# Fitting a minibinder to an archaeal response regulator

Picture a phenylalanine on the surface of a protein, just where a loop gave way to a helix, offering its flat, greasy ring to a partner. That was the landmark of our site, on a two-component system response regulator from a Thermoplasmatota archaeon, possibly just one domain of the full protein.

Here was the target: MKKIIAVDDELDLLFTIKKVIEYSNDDYKVTTIDSGKKLFQQLKKETPDLILLDIMMPVENGWEIHKKIKSTPEWSRIPIIFISSVVDDTSKRTAREMGDDYLEKPFTFDDLNTKIKNVLNKIK

And here was the starting minibinder, 94 residues long: MSIVEELKEKLKKLVEKLKKGEITLEEVLEQLEEIYEEFEGFKEKLEDFLYVFAELYQDVMSIDLSEKEKKQFGKKFLKIMREFRKEIEEIENQ

Predicted structure:
Amino acid sequence: MKKIIAVDDELDLLFTIKKVIEYSNDDYKVTTIDSGKKLFQQLKKETPDLILLDIMMPVENGWEIHKKIKSTPEWSRIPIIFISSVVDDTSKRTAREMGDDYLEKPFTFDDLNTKIKNVLNKIK
Amino acid sequence: MSIVEELKEKLKKLVEKLKKGEITLEEVLEQLEEIYEEFEGFKEKLEDFLYVFAELYQDVMSIDLSEKEKKQFGKKFLKIMREFRKEIEEIENQ
């Protein structure tokens, strides 16, 4: 069972992502989280195999969350796929240099599933 | 033909017409709301319907639409997913 955390403030998108991922692969379990605070509470309980992280959230943006994860030794090796409506070349380069990936909105569920599978197959 | 297959056929016909240019994206959006309302009463099948709508999303996003059209469709799709979420969560919480 691969454990995925999806973090986004759009509850309808989180719901959809969970349903689509779990339907496409019964070995995946998605926990949906709508804030940075709840994410860090969850990380203290259990380390996931992957985090899907929205960059643009109202209280704490995804780059700030990413920095905190990567600066925390217990969490620094968790792969992250960023989800964003706005992706510039510097952000793309930064994500690739840290071994992370990105997915630009609007995205297809096939692209999402492909990126997830690629990341999780590397961890085996 | 099951009710889930009936929904799937209705949505596939919409996608085919959109691909051929026989209807506009705006006409698709209007018909999606009508179709959702027609099927939402079958509470036992809501999760199956959700996955049929997810297939529709993938099909429409594969069409050569403008970025504006893709964002417009995505906004409507998430609105429909919100209705699915509300209904499914209400059932699960009860």

Every structure and verdict here came from computation, and none was checked at the bench.

Our landmark was the target's Phe109. Alongside lay a target helix bearing Asp12, Leu13, Phe15, Thr16, Lys19 and Tyr23, and the binder covered this surface with its third and fourth helices. A script chose the mutations, and each design was compared with the best so far, the incumbent.

## 1. Phe77Arg

The binder's Phe77Arg was computed to be highly unfavorable. From helix 4, Phe77 had rested against the target's Thr16 and Phe109; with arginine, no reliable complex emerged. Presumably a largely nonpolar patch was a poor home for a charge that needs water or an acidic partner. The starting design stayed.

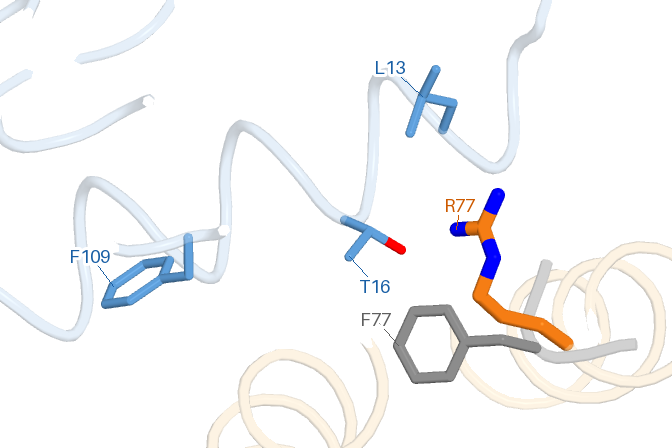
Phe77Arg beside the target's Leu13, Thr16 and Phe109, with the old side chain gray, the new one orange and target residues blue. Here and below, any dashes link polar atoms that lie close in one sampled model; a bond that most other predictions lack is treated as absent in the text.

## 2. Asp48Pro

With Asp48Pro, the design ranked better and became the incumbent. Neither residue at this helix 3 position kept a lasting hold on the target, so the contacts did not explain the gain. Proline usually strains a helix, and any benefit may have come indirectly, through the binder's own shape.

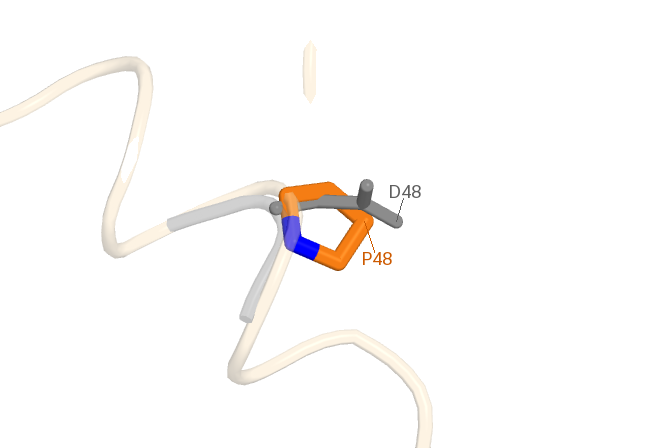
Asp48Pro, with no target residue near enough to be drawn.

## 3. Glu67Met and Phe77Asn

Glu67Met and Phe77Asn together made the modelled interaction much weaker, and both were dropped. In helix 4, Glu67 had only grazed the target's Pro106, while Phe77 had covered Thr16 and Phe109. The new design found no dependable placement. A polar replacement for the ring was again the likelier cause, though the pairing left that unproven.

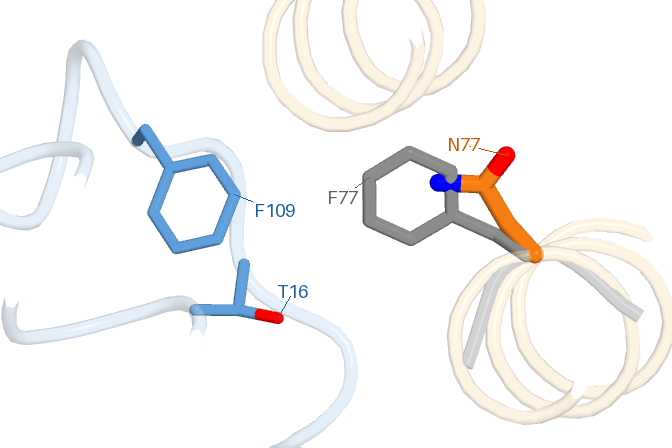
Phe77Asn with the target's Thr16 and Phe109.

## 4. Phe84Tyr and Arg85Tyr

The design carrying Phe84Tyr and Arg85Tyr was expected to be a far weaker binder and was set aside. Look at what Arg85 had done from helix 4: it formed a salt bridge with the target's Asp12 and leaned on Phe15, which Phe84 merely brushed. Tyrosine could not supply that positive charge, perhaps explaining why no convincing complex remained.

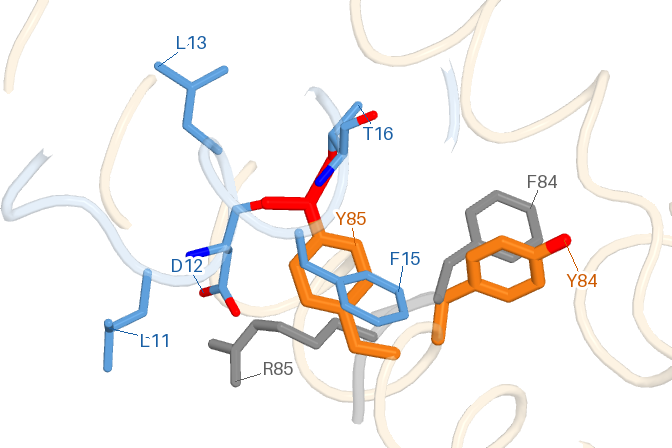
Arg85Tyr and Phe84Tyr near the target's Asp12, Phe15 and Thr16.

## 5. Ala54Ser

Ala54Ser ranked far worse, leaving the incumbent in place. The methyl group of Ala54, in helix 3, had sat against the target's Phe109, and with serine the binding arrangement became uncertain. A hydroxyl can be costly to bury, but there was no trustworthy structure to show whether that mattered in this design.

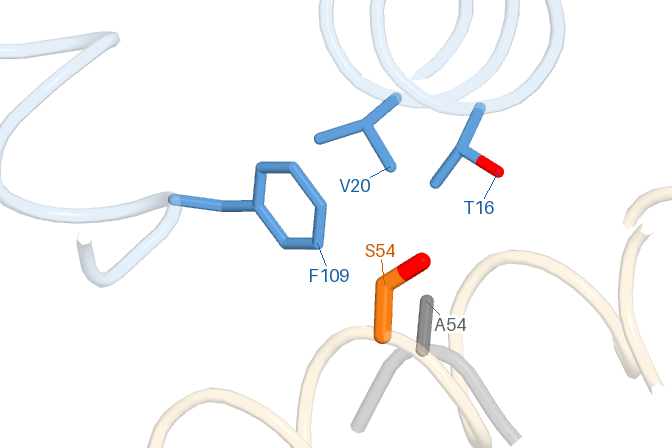
Ala54Ser with the target's Thr16, Val20 and Phe109.

## 6. Phe84Ala and Arg85Leu

Pairing Phe84Ala with Arg85Leu was computed to be strongly unfavorable, and neither was kept. No credible complex replaced the old one. Leucine might have suited the target's Phe15, but it had no way to pair with Asp12. Shrinking Phe84, which hardly reached Phe15, could also have loosened the binder's own packing.

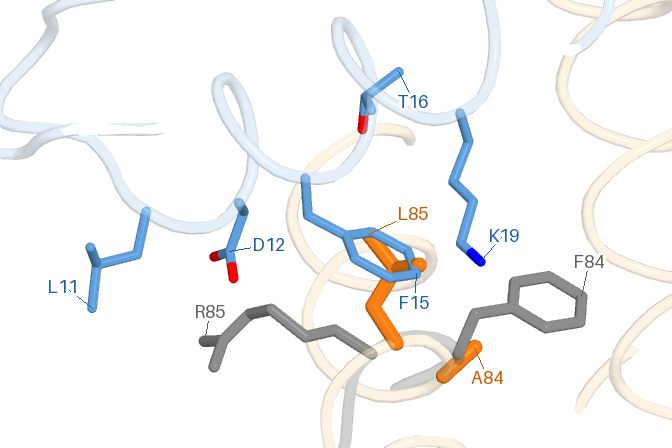
Arg85Leu and Phe84Ala, laid onto the earlier design's pose, near the target's Asp12, Phe15 and Lys19.

## 7. Glu47Ile

After Glu47Ile, the modelled interaction got far weaker, so the incumbent held. Glu47 had reached from helix 3 to form a salt bridge with the target's Lys19. Isoleucine, shorter and uncharged, offered the lysine no such partner, a plausible reason why the binder no longer settled into a clear position.

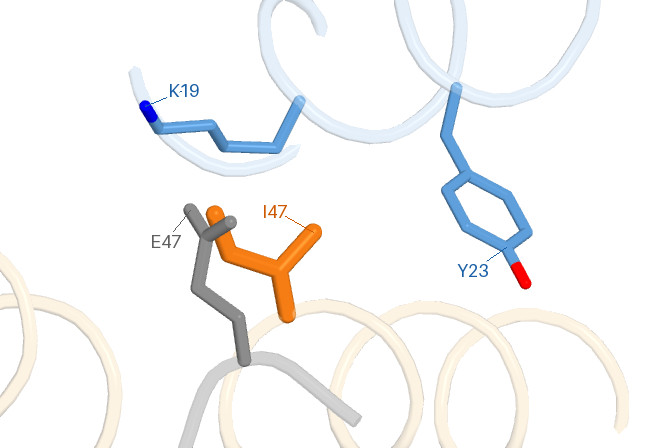
Glu47Ile with the target's Lys19 and Tyr23.

## 8. Gln58Asn and Lys71Arg

Gln58Asn with Lys71Arg gave what was expected to be a stronger binder, and both were carried forward. From helix 3, Gln58 had hydrogen-bonded to the backbone of the target's Phe109 and Asp110, and had also packed on and bonded to the Asp110 side chain. Asparagine kept the bonds to the Phe109 backbone and the Asp110 side chain, but gave up the rest.

Position 71, in helix 4, had no consistent target contact before or after. The shorter amide may have fitted more comfortably, but neither mutation could claim the credit alone.

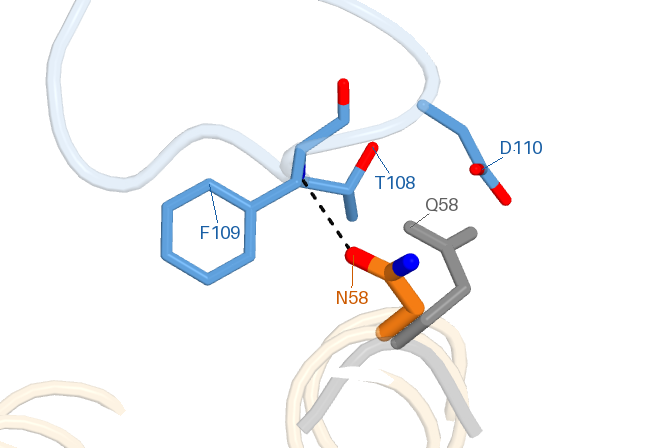
Gln58Asn with the target's Thr108, Phe109 and Asp110.

## 9. Ala54Tyr and Arg85Val

Ala54Tyr plus Arg85Val ranked much worse and was discarded. There were two suspects for the lack of a reliable complex. Tyrosine put a large ring where a methyl group had met the target's Phe109, and valine removed both the charge that paired with Asp12 and the long chain that lay on Phe15.

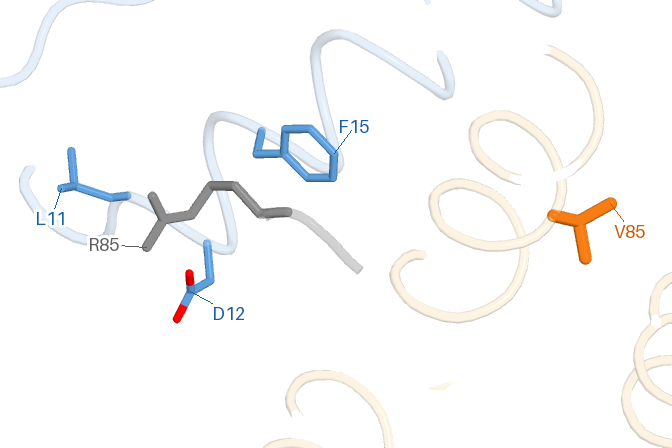
Arg85Val, laid onto the earlier design's pose, with the target's Leu11, Asp12 and Phe15.

## 10. Ala54Ser

Ala54Ser, now on a binder carrying Asn58 and Arg71, was computed to be favorable and joined the incumbent. Serine packed against the target's Phe109 just as alanine had. Elsewhere, the binder's Asn58 gained contact with Thr108, while its Tyr51 let go of Lys19.

Recall that this same mutation had fared very badly in design 5, so serine was neither simply suited nor unsuited to the spot. Asn58, one helical turn away, may have changed how the helix sat, although the contacts did not settle the matter.

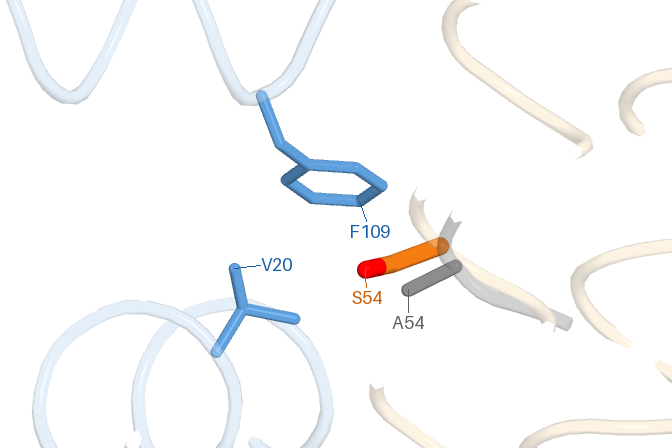
Ala54Ser with the target's Val20 and Phe109.

## 11. Pro48Met

Pro48Met was expected to yield a much weaker binder, and proline stayed. By now Pro48 lightly touched the target's Tyr23; with methionine, the complex could not be placed with confidence. So faint a contact hardly explained the loss. Perhaps the position lacked room for a long side chain, or proline was shaping helix 3.

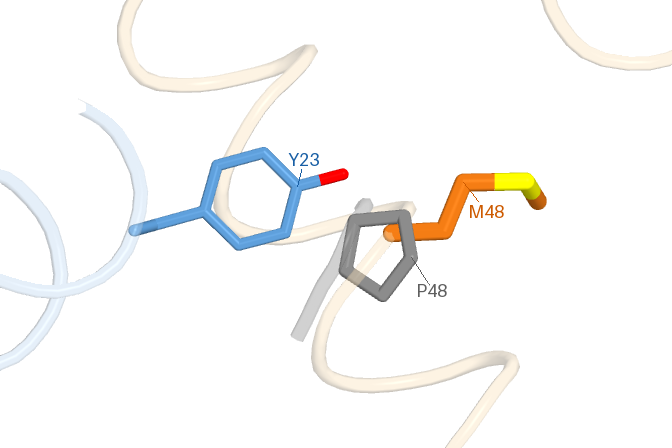
Pro48Met beside the target's Tyr23.

## 12. Glu47Asp

The modelled interaction became much weaker with Glu47Asp, which was not retained. Here the negative charge survived, on a side chain shorter by one methylene, and still no dependable complex appeared. That suggested the salt bridge to the target's Lys19 needed glutamate's reach as well as its charge.

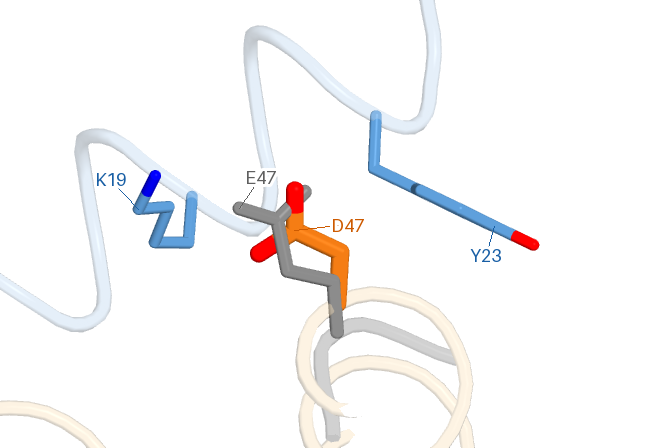
Glu47Asp with the target's Lys19 and Tyr23.

## 13. Met61Leu and Lys76Leu

Met61Leu with Lys76Leu ranked worse, and the incumbent remained. In helix 3, Met61 had packed against the target's Pro106; leucine kept that contact and added Thr108. Position 76, in helix 4, made no persistent target contact either way, while the binder's Leu78 lost its touch on Asp12. Swapping a charged lysine for leucine may have unsettled the binder, but the two mutations could not be separated.

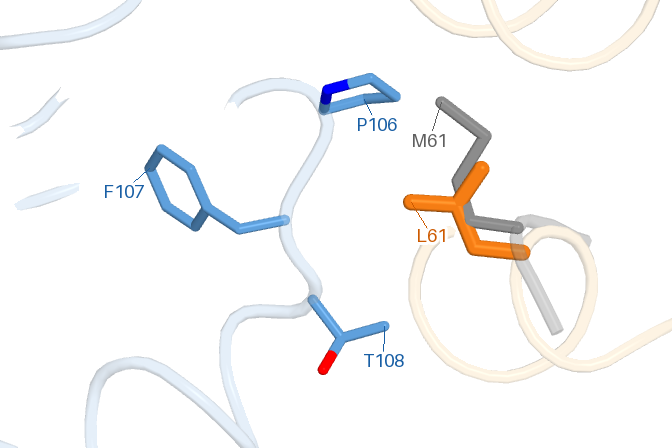
Met61Leu with the target's Pro106, Phe107 and Thr108.

## 14. Met61Leu and Glu67Gln

Combining Met61Leu with Glu67Gln made the modelled interaction stronger, and this design took over as incumbent. Where methionine had met only the target's Pro106, leucine spread across Pro106, Phe107 and Thr108. Gln67 skimmed Val86 as well as Pro106, and the binder's Arg71 came to rest on Pro106.

There were losses too: the binder's Tyr57 gave up its hydrogen bond to the Phe107 backbone, and its Phe77 no longer packed on Thr16 or Phe109. Broader coverage of the loop may have outweighed these. Still, Leu61 had now appeared in both a better and a worse design, so the gain belonged to the pair.

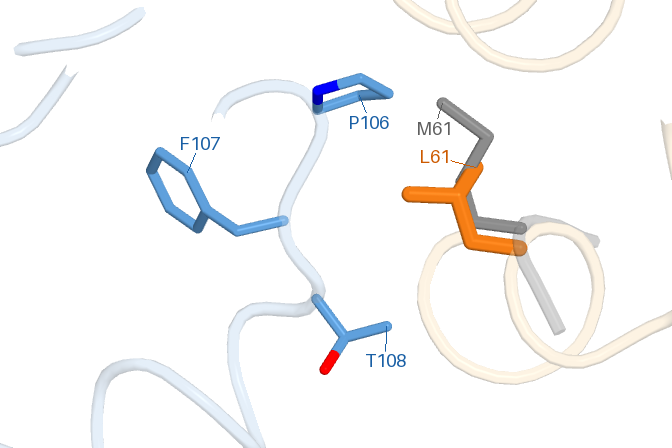
Met61Leu against the target's Pro106, Phe107 and Thr108.

## 15. Leu50Met and Leu61Asp

Leu50Met and Leu61Asp were computed to be very unfavorable together, and both leucines stayed. From helix 3, Leu50 had lain against the target's Phe15 and Lys19, and Leu61 against the loop from Pro106 to Thr108. The new design had no well-defined bound position. Methionine was the milder change; pressing aspartate's charge onto a largely nonpolar loop seemed the likelier problem.

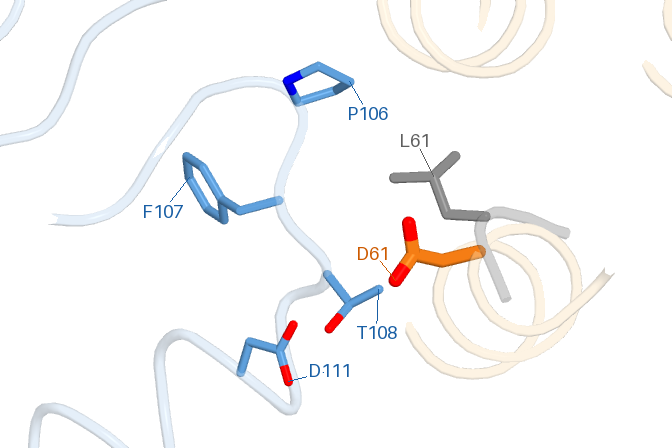
Leu61Asp, laid onto the earlier design's pose, with the target's Pro106, Phe107, Thr108 and Asp111.

## 16. Gln67Glu and Leu78Val

Gln67Glu with Leu78Val produced a design expected to bind far more weakly, so it went no further. Gln67 had only brushed the target's Val86 and Pro106, whereas Leu78, in helix 4, had packed on Leu13. No reliable complex survived. Valine may have been too short, and it favors helices less than leucine does, but the restored charge at 67 could also have contributed.

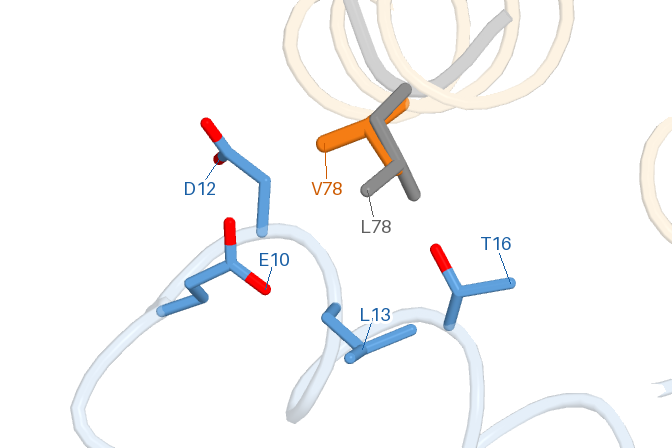
Leu78Val near the target's Glu10, Asp12, Leu13 and Thr16.

## 17. Glu47Asp

On the updated incumbent, Glu47Asp ranked far worse and was again left behind. This time there were contacts to inspect. Glutamate had both packed against the target's Lys19 and formed the salt bridge; aspartate did neither, and lay against Tyr23 instead. That supported the inference that the shorter acid could not reach its partner.

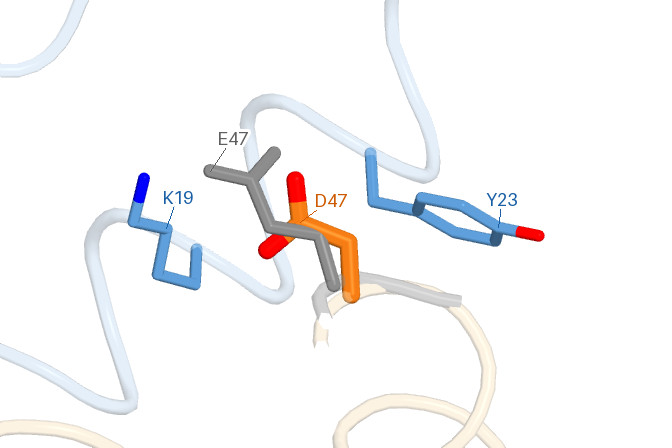
Glu47Asp shown with the target's Lys19 and Tyr23.

## 18. Leu78Ile and Ile88Ala

With Leu78Ile and Ile88Ala, both in helix 4, the modelled interaction got weaker, and the incumbent stood. Ile78 kept the contact with the target's Leu13 and added Asp12, while Ala88 still touched Phe15. The binder's Phe84 gained packing on Phe15 and its Glu47 on Tyr23, but its Glu92 lost a salt bridge to Lys19. That loss, or alanine's thinner cover of Phe15, may have outweighed the new contacts.

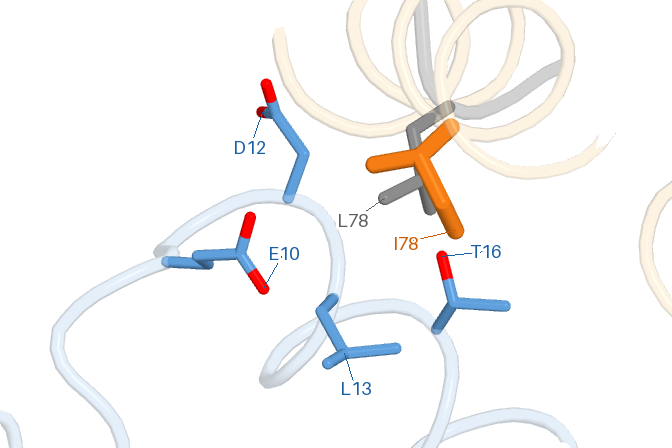
Leu78Ile near the target's Glu10, Asp12, Leu13 and Thr16.

## What the target wanted

The overall best was design 14, which ranked far better than the start and had a confidently predicted interface. It carried Asp48Pro, Ala54Ser, Gln58Asn, Met61Leu, Glu67Gln and Lys71Arg.

Its sequence was: MSIVEELKEKLKKLVEKLKKGEITLEEVLEQLEEIYEEFEGFKEKLEPFLYVFSELYNDVLSIDLSQKEKRQFGKKFLKIMREFRKEIEEIENQ

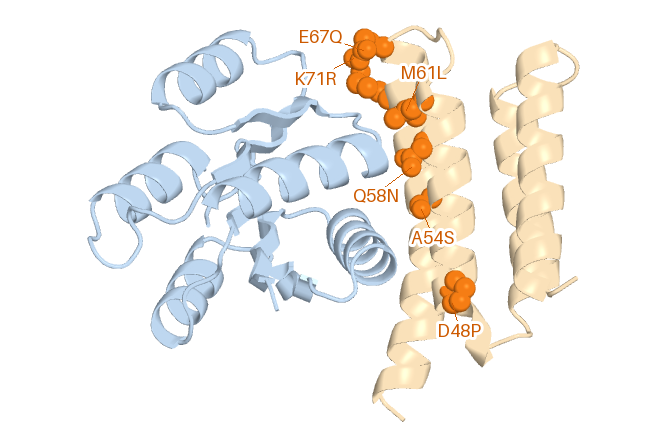
The whole final complex, with the target pale blue, the binder pale orange and side chains that differ from the start as orange spheres.

So what did the predictions favor? Along the target's Asp12 to Ser24 stretch, they favored long, complementary charges: the binder's Glu47 and Glu92 for Lys19, and its Arg82 and Arg85 for Asp12. Packing filled in around them, with Leu50 and Ile88 on the target's Phe15, Leu78 on Leu13, Met81 on Thr16, and Tyr51 and Pro48 at Tyr23. Several of these positions were never varied, or changed only in pairs.

Around the target's Phe109, the predictions favored a small residue at binder position 54 beside Tyr57, with serine helping only once Asn58 and Arg71 were present. A short amide at 58 supplied hydrogen bonds to Phe109 and Asp110, and a nonpolar side chain at 61 covered the Pro106 loop.

They argued against shortening or neutralizing Glu47, putting methionine at 48, and making position 77 polar, at least while Phe77 touched the target. With less certainty, because the mutations came in pairs, they also disfavored replacing Arg85, adding bulk at 54, placing an acid at 61 and trading Leu78 for valine or isoleucine.